# Editing a helical minibinder against a ParA family protein

The starting design is a 90-residue minibinder that lays its third and fourth helices against a ParA family protein from Actinomycetota. All structures and changes in binding described here are computed, not measured.

Target sequence: MGGVVAVLNQKGGVGKTTVTLGLASAAAAAGHRVLVVDLDPQASSTWVLGLDPSRVDVSTADVLGRTAAGKAMVPSAWGGEVWVIPASPRLLAREHGGNPTRLRDALVEVSDQFHAVLIDCPPSLGALSASALSAASHAVIVVEPSALGLRGIGAVADLVDDVWDTHNPDLELAGVIVNKVPAVSTEADRRYEELARIVGKKAIWQPVVPHRVIVNQAIGERRPIHTYGARSGEVSEVFDKLWAKLRRITRP

Starting design: MSEEVKRYAERLIEAAYNGDDEEFNEIMEEYMEERGVSSVEEAKDAYEELREELEDLLEDEGDRGLYHRVLLKFFRKFLQILKEVEEAER

Binder helix 3 runs along the target from E194 to K202, surrounding target R197 with acidic side chains. Helix 4 rests its nonpolar residues on target I153, A157 and I198, and pairs its basic ones with target D158, D161 and E172. Every edit is to the binder, and each variant is built on the running best and compared with it.

## The contact faces of helices 3 and 4

The first variant combines K44->A and L72->Q. In the starting design, K44 forms a salt bridge with target E194, and L72 lies against target A157, V160 and D161. Predicted binding is sharply reduced, and no reliable pose emerges. Losing a charge pair and putting an amide on a largely nonpolar patch could both be costly, but their effects cannot be separated.

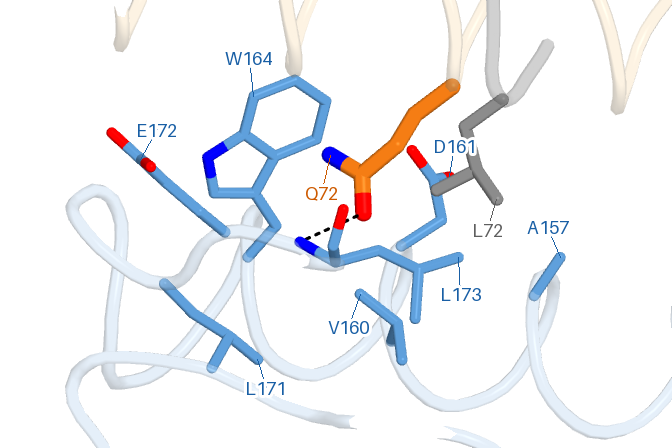
L72->Q near target A157, V160, D161 and W164, with the old side chain in gray, the new one in orange and target residues in blue. Dashes in these pictures mark polar contacts in a single prediction; the text counts only contacts that most of the models share.

E55->W changes a helix 3 glutamate that only grazes target V199, G200 and K202. It reduces predicted binding and leaves the binder's placement uncertain. There may be no pocket here for a large indole ring.

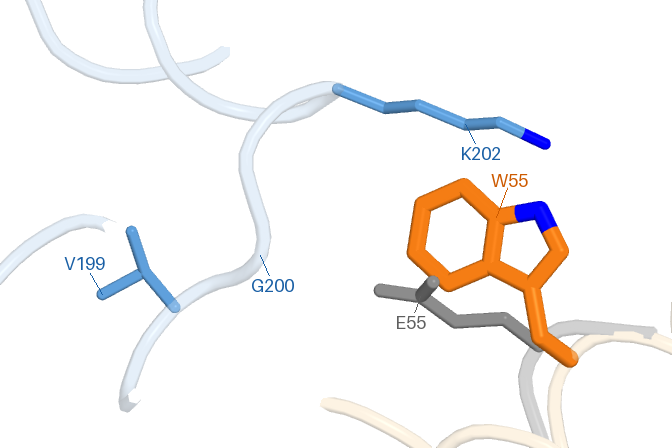
E55->W beside target V199, G200 and K202.

The next variant pairs E55->W with E59->D, shortening the glutamate that forms a salt bridge with target K202. Predicted binding is again reduced, without a dependable pose. Since the tryptophan is unfavorable alone, this says little about the aspartate.

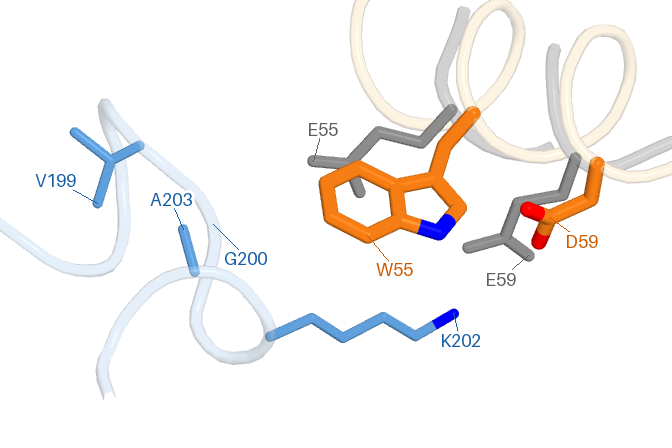
E55->W and E59->D with target V199, G200, K202 and A203.

On helix 4, K73->E reverses the charge of a lysine paired with target D161. The result is reduced predicted binding. The complex is too uncertain to inspect, but repulsion between the new glutamate and D161 is a reasonable explanation.

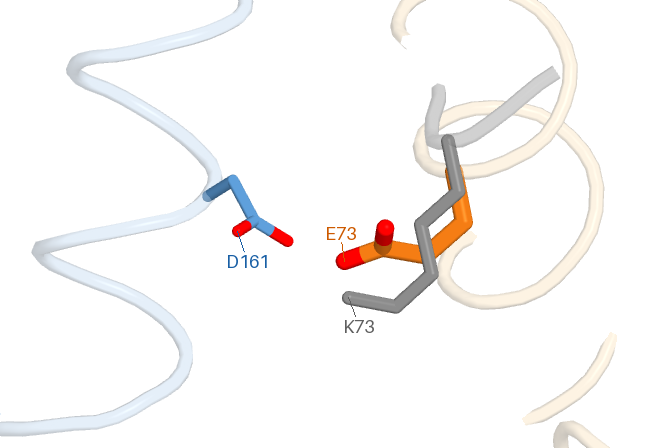
K73->E opposite target D161.

## In and around the contact faces

F74->A removes an aromatic ring from a helix 4 position that makes no consistent contact with the target. Predicted binding improves greatly, and this variant becomes the running best. The alanine makes no lasting contact either, while the hydrogen bond to the backbone of target I198 passes from binder Y47 to binder R51. Perhaps the smaller residue lets the helices settle differently, but the contacts do not explain so large a gain.

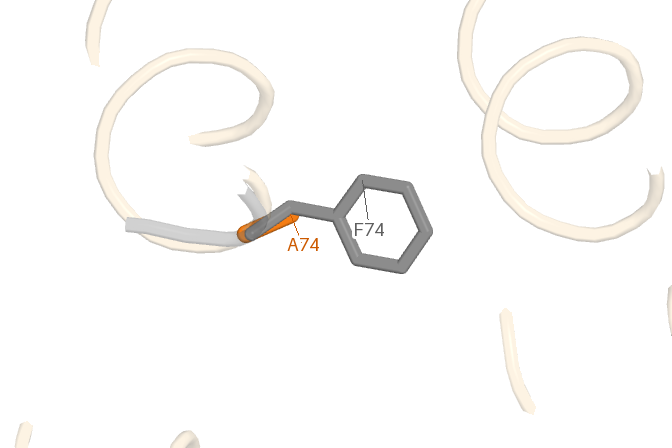
F74->A, with no target residue near enough to be drawn.

With A74 in place, K44->L and E59->A alter both ends of helix 3's contact strip. K44 pairs with target E194 and touches I198, while E59 pairs with target K202. Together the edits reduce predicted binding. L44 lies against target R197 and I198, A59 has no regular partner, and binder R51 and H68 lose their hydrogen bonds to the backbones of target I198 and L173, respectively. The nonpolar contact apparently cannot make up for the lost polar ones.

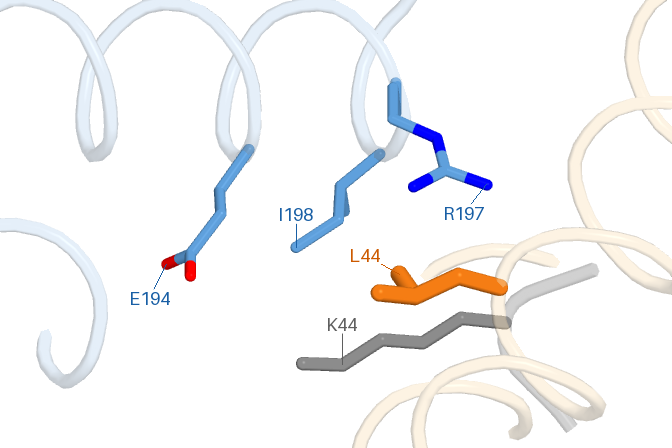
K44->L among target E194, R197 and I198.

L79->R replaces a helix 4 leucine that rests on target L150. Predicted binding drops steeply, and the binder cannot be placed with confidence. A charged guanidinium group is costly to remove from water, which probably makes it a poor partner for the target's leucine.

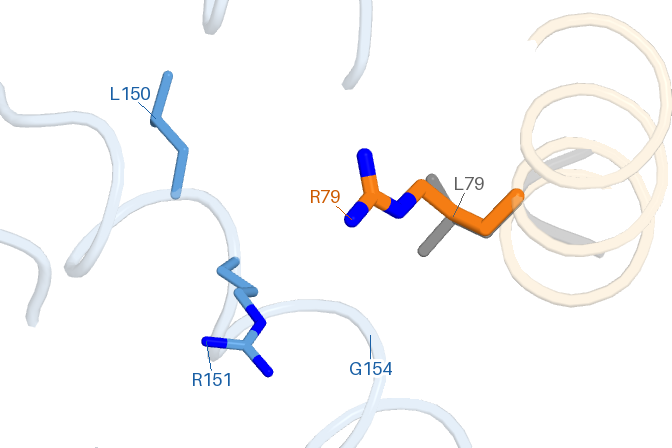
L79->R near target L150, R151 and G154.

K44->Y comes together with R76->K. K44 contacts target E194 and I198, while R76 lies across target A157, D158 and D161, forming salt bridges with the aspartates. This pair reduces predicted binding. Y44 hydrogen-bonds to E194 and touches R197 and I198, and K76 keeps the salt bridges but no longer packs against D161. Binder R51 also loses its bond to I198. The missing charge at 44 or the smaller charged group at 76 could be responsible.

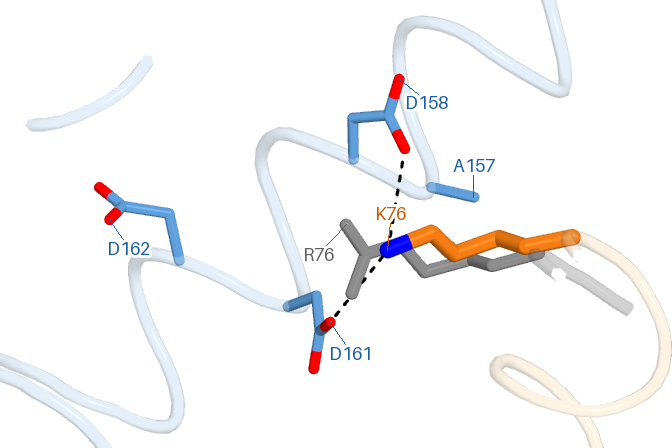
R76->K facing target A157, D158, D161 and D162.

E55->R and E59->K turn two acidic residues basic, one that brushes target V199 and G200 and one that pairs with target K202. Predicted binding is greatly reduced, with no trustworthy pose. The likely reason is that attraction to K202 gives way to repulsion.

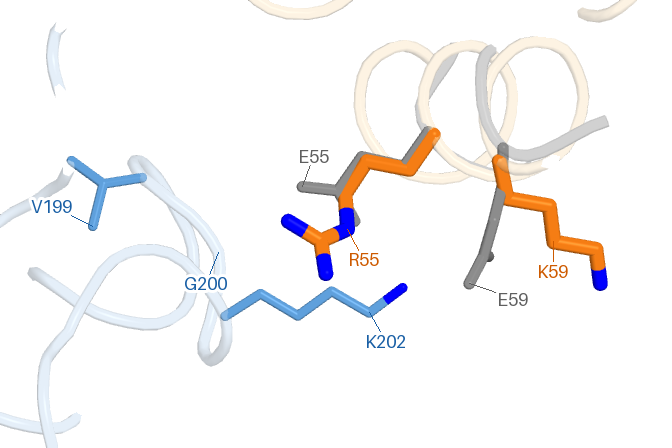
E55->R and E59->K laid onto the earlier design's pose, beside target V199, G200 and K202.

K83->E reverses a charge farther along helix 4, where the lysine has no persistent target contact. Predicted binding is essentially unchanged, and the edit is not carried forward. The glutamate just reaches target R151, presumably too loosely for the opposite charges to matter.

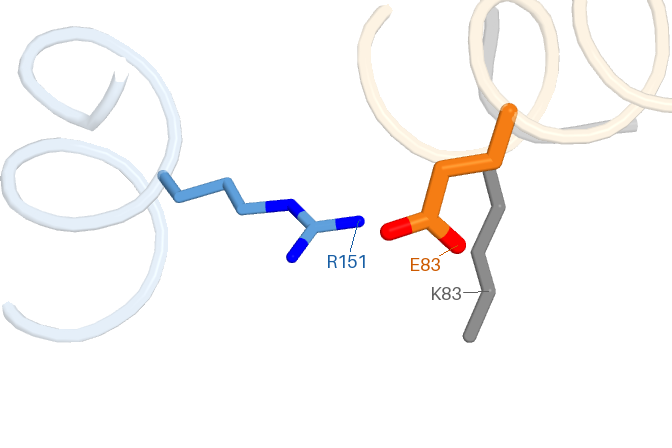
K83->E near target R151.

## Around target R197 and I198

E48->F replaces a glutamate that both lies against target R197 and forms a salt bridge with it. A large reduction in predicted binding follows, and the pose becomes unreliable. Aromatic rings can stack on arginine, but here that seems no substitute for a negative charge.

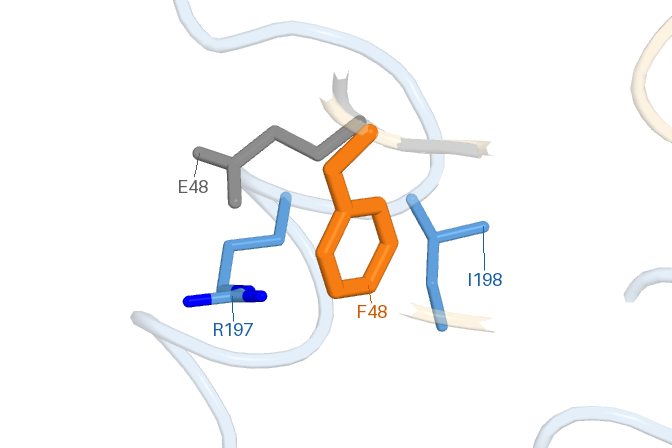
E48->F beside target R197 and I198.

F75->M and R76->N change neighbors on helix 4. F75 sits among target L150, I153, A157, I198 and V199, and R76 pairs with target D158 and D161. Predicted binding is heavily reduced. M75 keeps only I153, I198 and V199, while N76 touches A157 and hydrogen-bonds to D158, with the salt bridges gone. Thinner packing and the lost charge may both contribute.

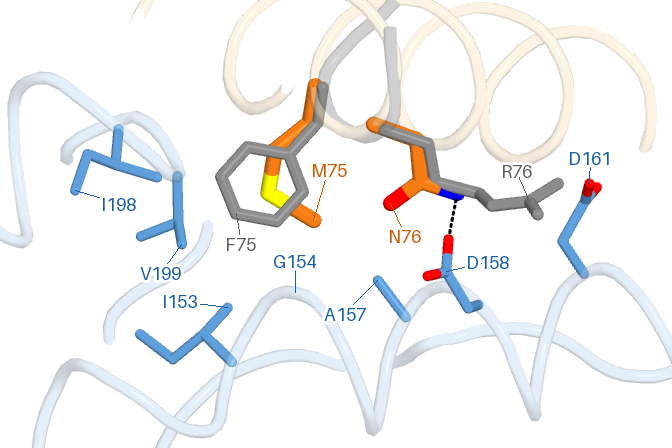
F75->M and R76->N with target I153, A157, D158, D161, I198 and V199.

## Target W164 and the adjoining loop

H68->Q changes a histidine that leans on target E172 and hydrogen-bonds to the backbone of target L173. Predicted binding is improved, so Q68 joins A74 in the running best. Glutamine keeps those interactions and adds packing against target W164 and L173. Nearby, binder R69 gains a salt bridge with target D165 and binder L72 reaches W164, although binder L79 loses touch with L150. The flexible amide plausibly fits this corner better than a rigid ring.

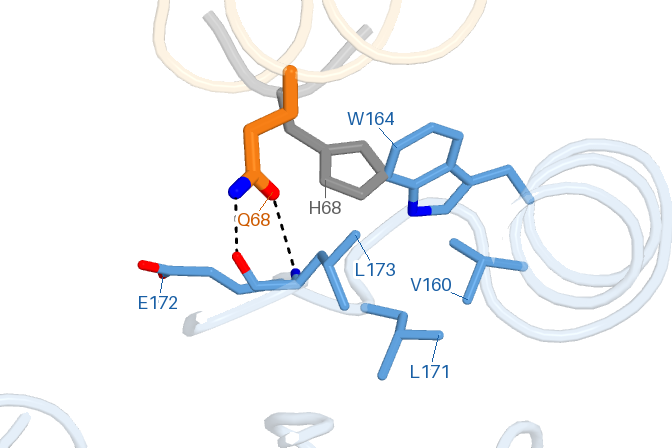
H68->Q among target W164, L171, E172 and L173.

The next variant combines G65->K and L72->I. G65 has no stable target contact, and L72 now touches target A157, V160, D161 and W164. The pair improves predicted binding, and both edits are carried forward. K65 lies against target D170 and forms a salt bridge with it, while I72 stays on A157 and W164 and exchanges V160 and D161 for L173. The gain could come from the new charge pair, the reshaped packing or the replacement of a helix-weakening glycine.

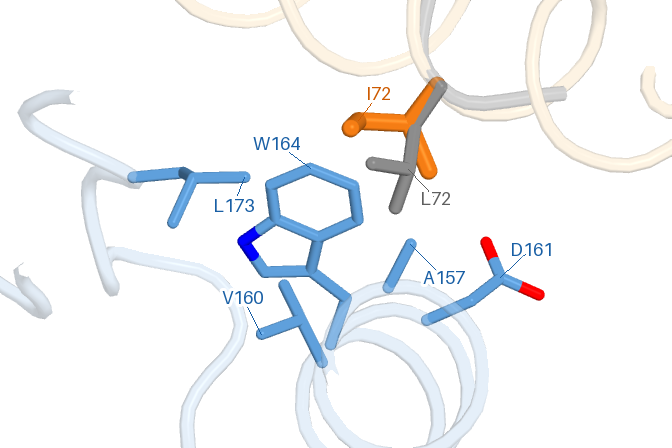
L72->I against target A157, V160, D161, W164 and L173.

Q68->S shortens the side chain that touches target W164, E172 and L173. Predicted binding is reduced. Serine retains the E172 contact and the backbone hydrogen bond, but the packing on W164 and L173 disappears, as does the bridge from binder R69 to target D165. Histidine, glutamine and serine all make the hydrogen bond, so glutamine's advantage probably lies in the packing around it.

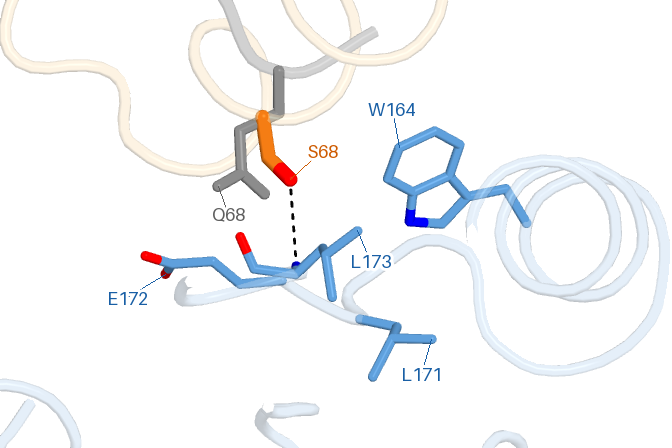
Q68->S near target W164, L171, E172 and L173.

## Along the target's helices

K44->Y and R76->K are now applied to the updated running best. K44 still contacts target E194 and I198, and R76 still covers target A157, D158 and D161. Once more, predicted binding is reduced. Y44 touches R197 and I198 without bonding to E194, and K76 keeps its salt bridges, but binder K73 loses its own to D161. The repeat suggests that the pair fits less well in either background, without showing which edit is at fault.

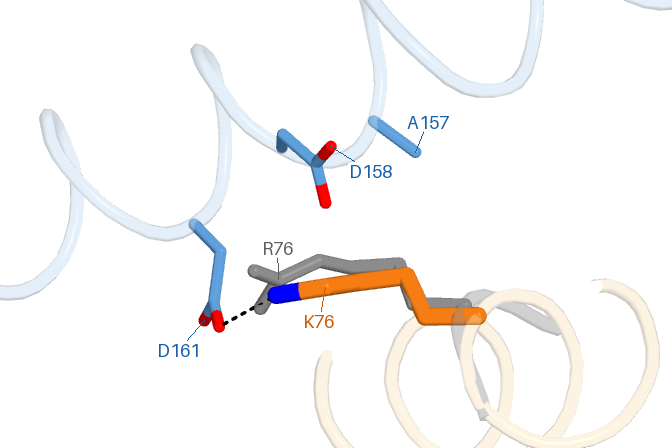
R76->K opposite target A157, D158 and D161.

R51->Y replaces an arginine that hydrogen-bonds to the backbone of target R197 and I198 and rests on V199 and G200. This reduces predicted binding sharply. Tyrosine stays on V199 and G200 but bonds to the V199 backbone instead, and binder F75 loses contact with target L150 and G154. The end of a helix exposes carbonyl oxygens, which arginine's charged, hydrogen-rich tip probably caps better than a hydroxyl can.

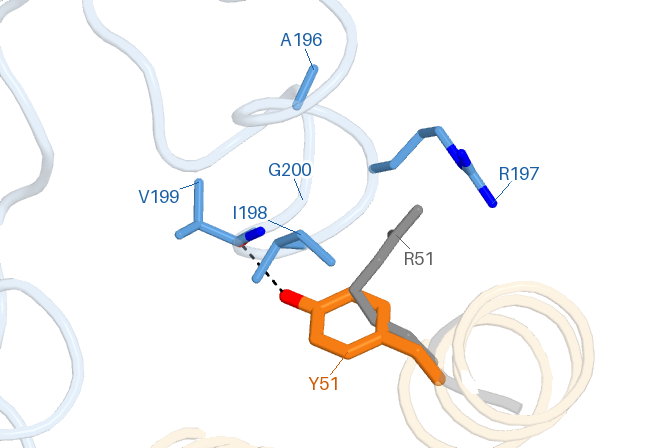
R51->Y beside target A196, R197, I198, V199 and G200.

## The whole interface

The best design overall carries G65->K, H68->Q, L72->I and F74->A. Its predicted binding is greatly improved over the start, and its interface is modelled with confidence.

Final design: MSEEVKRYAERLIEAAYNGDDEEFNEIMEEYMEERGVSSVEEAKDAYEELREELEDLLEDEGDRKLYQRVLIKAFRKFLQILKEVEEAER

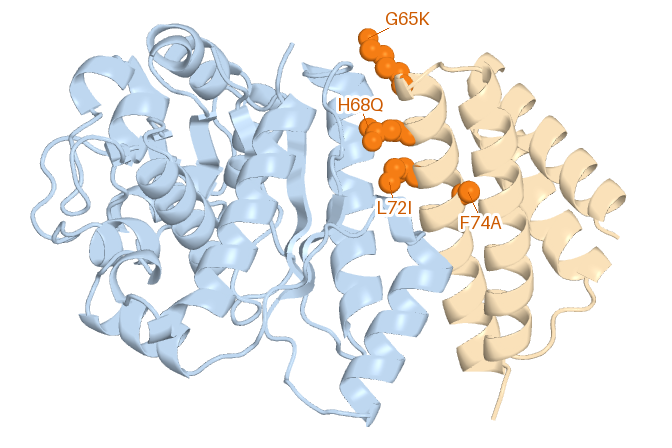
The final complex, with the target in pale blue, the binder in pale orange and the side chains that differ from the start as orange spheres.

On binder helix 3, the predictions favor complementary charges: E48, alongside E41 and D45, against target R197, K44 against target E194, and E59 against target K202. They also favor arginine at 51 to meet the target's backbone. The evidence is clearest for 48 and 51, since 44 and 59 are only edited in pairs and 41 and 45 are untested.

On helix 4, they favor nonpolar side chains at 72, 75 and 79, with basic residues at 65, 73 and 76 facing the target's aspartates, though only 73 and 79 are tested alone. Glutamine is preferred at 68, where it combines a backbone hydrogen bond with packing. Alanine is preferred to phenylalanine at 74, even without direct contact.

The predictions argue against tryptophan at 55, a pair of positive charges beside target K202, an acid facing target D161, arginine against target L150, and trading the charged side chains at 48 or 51 for aromatic rings.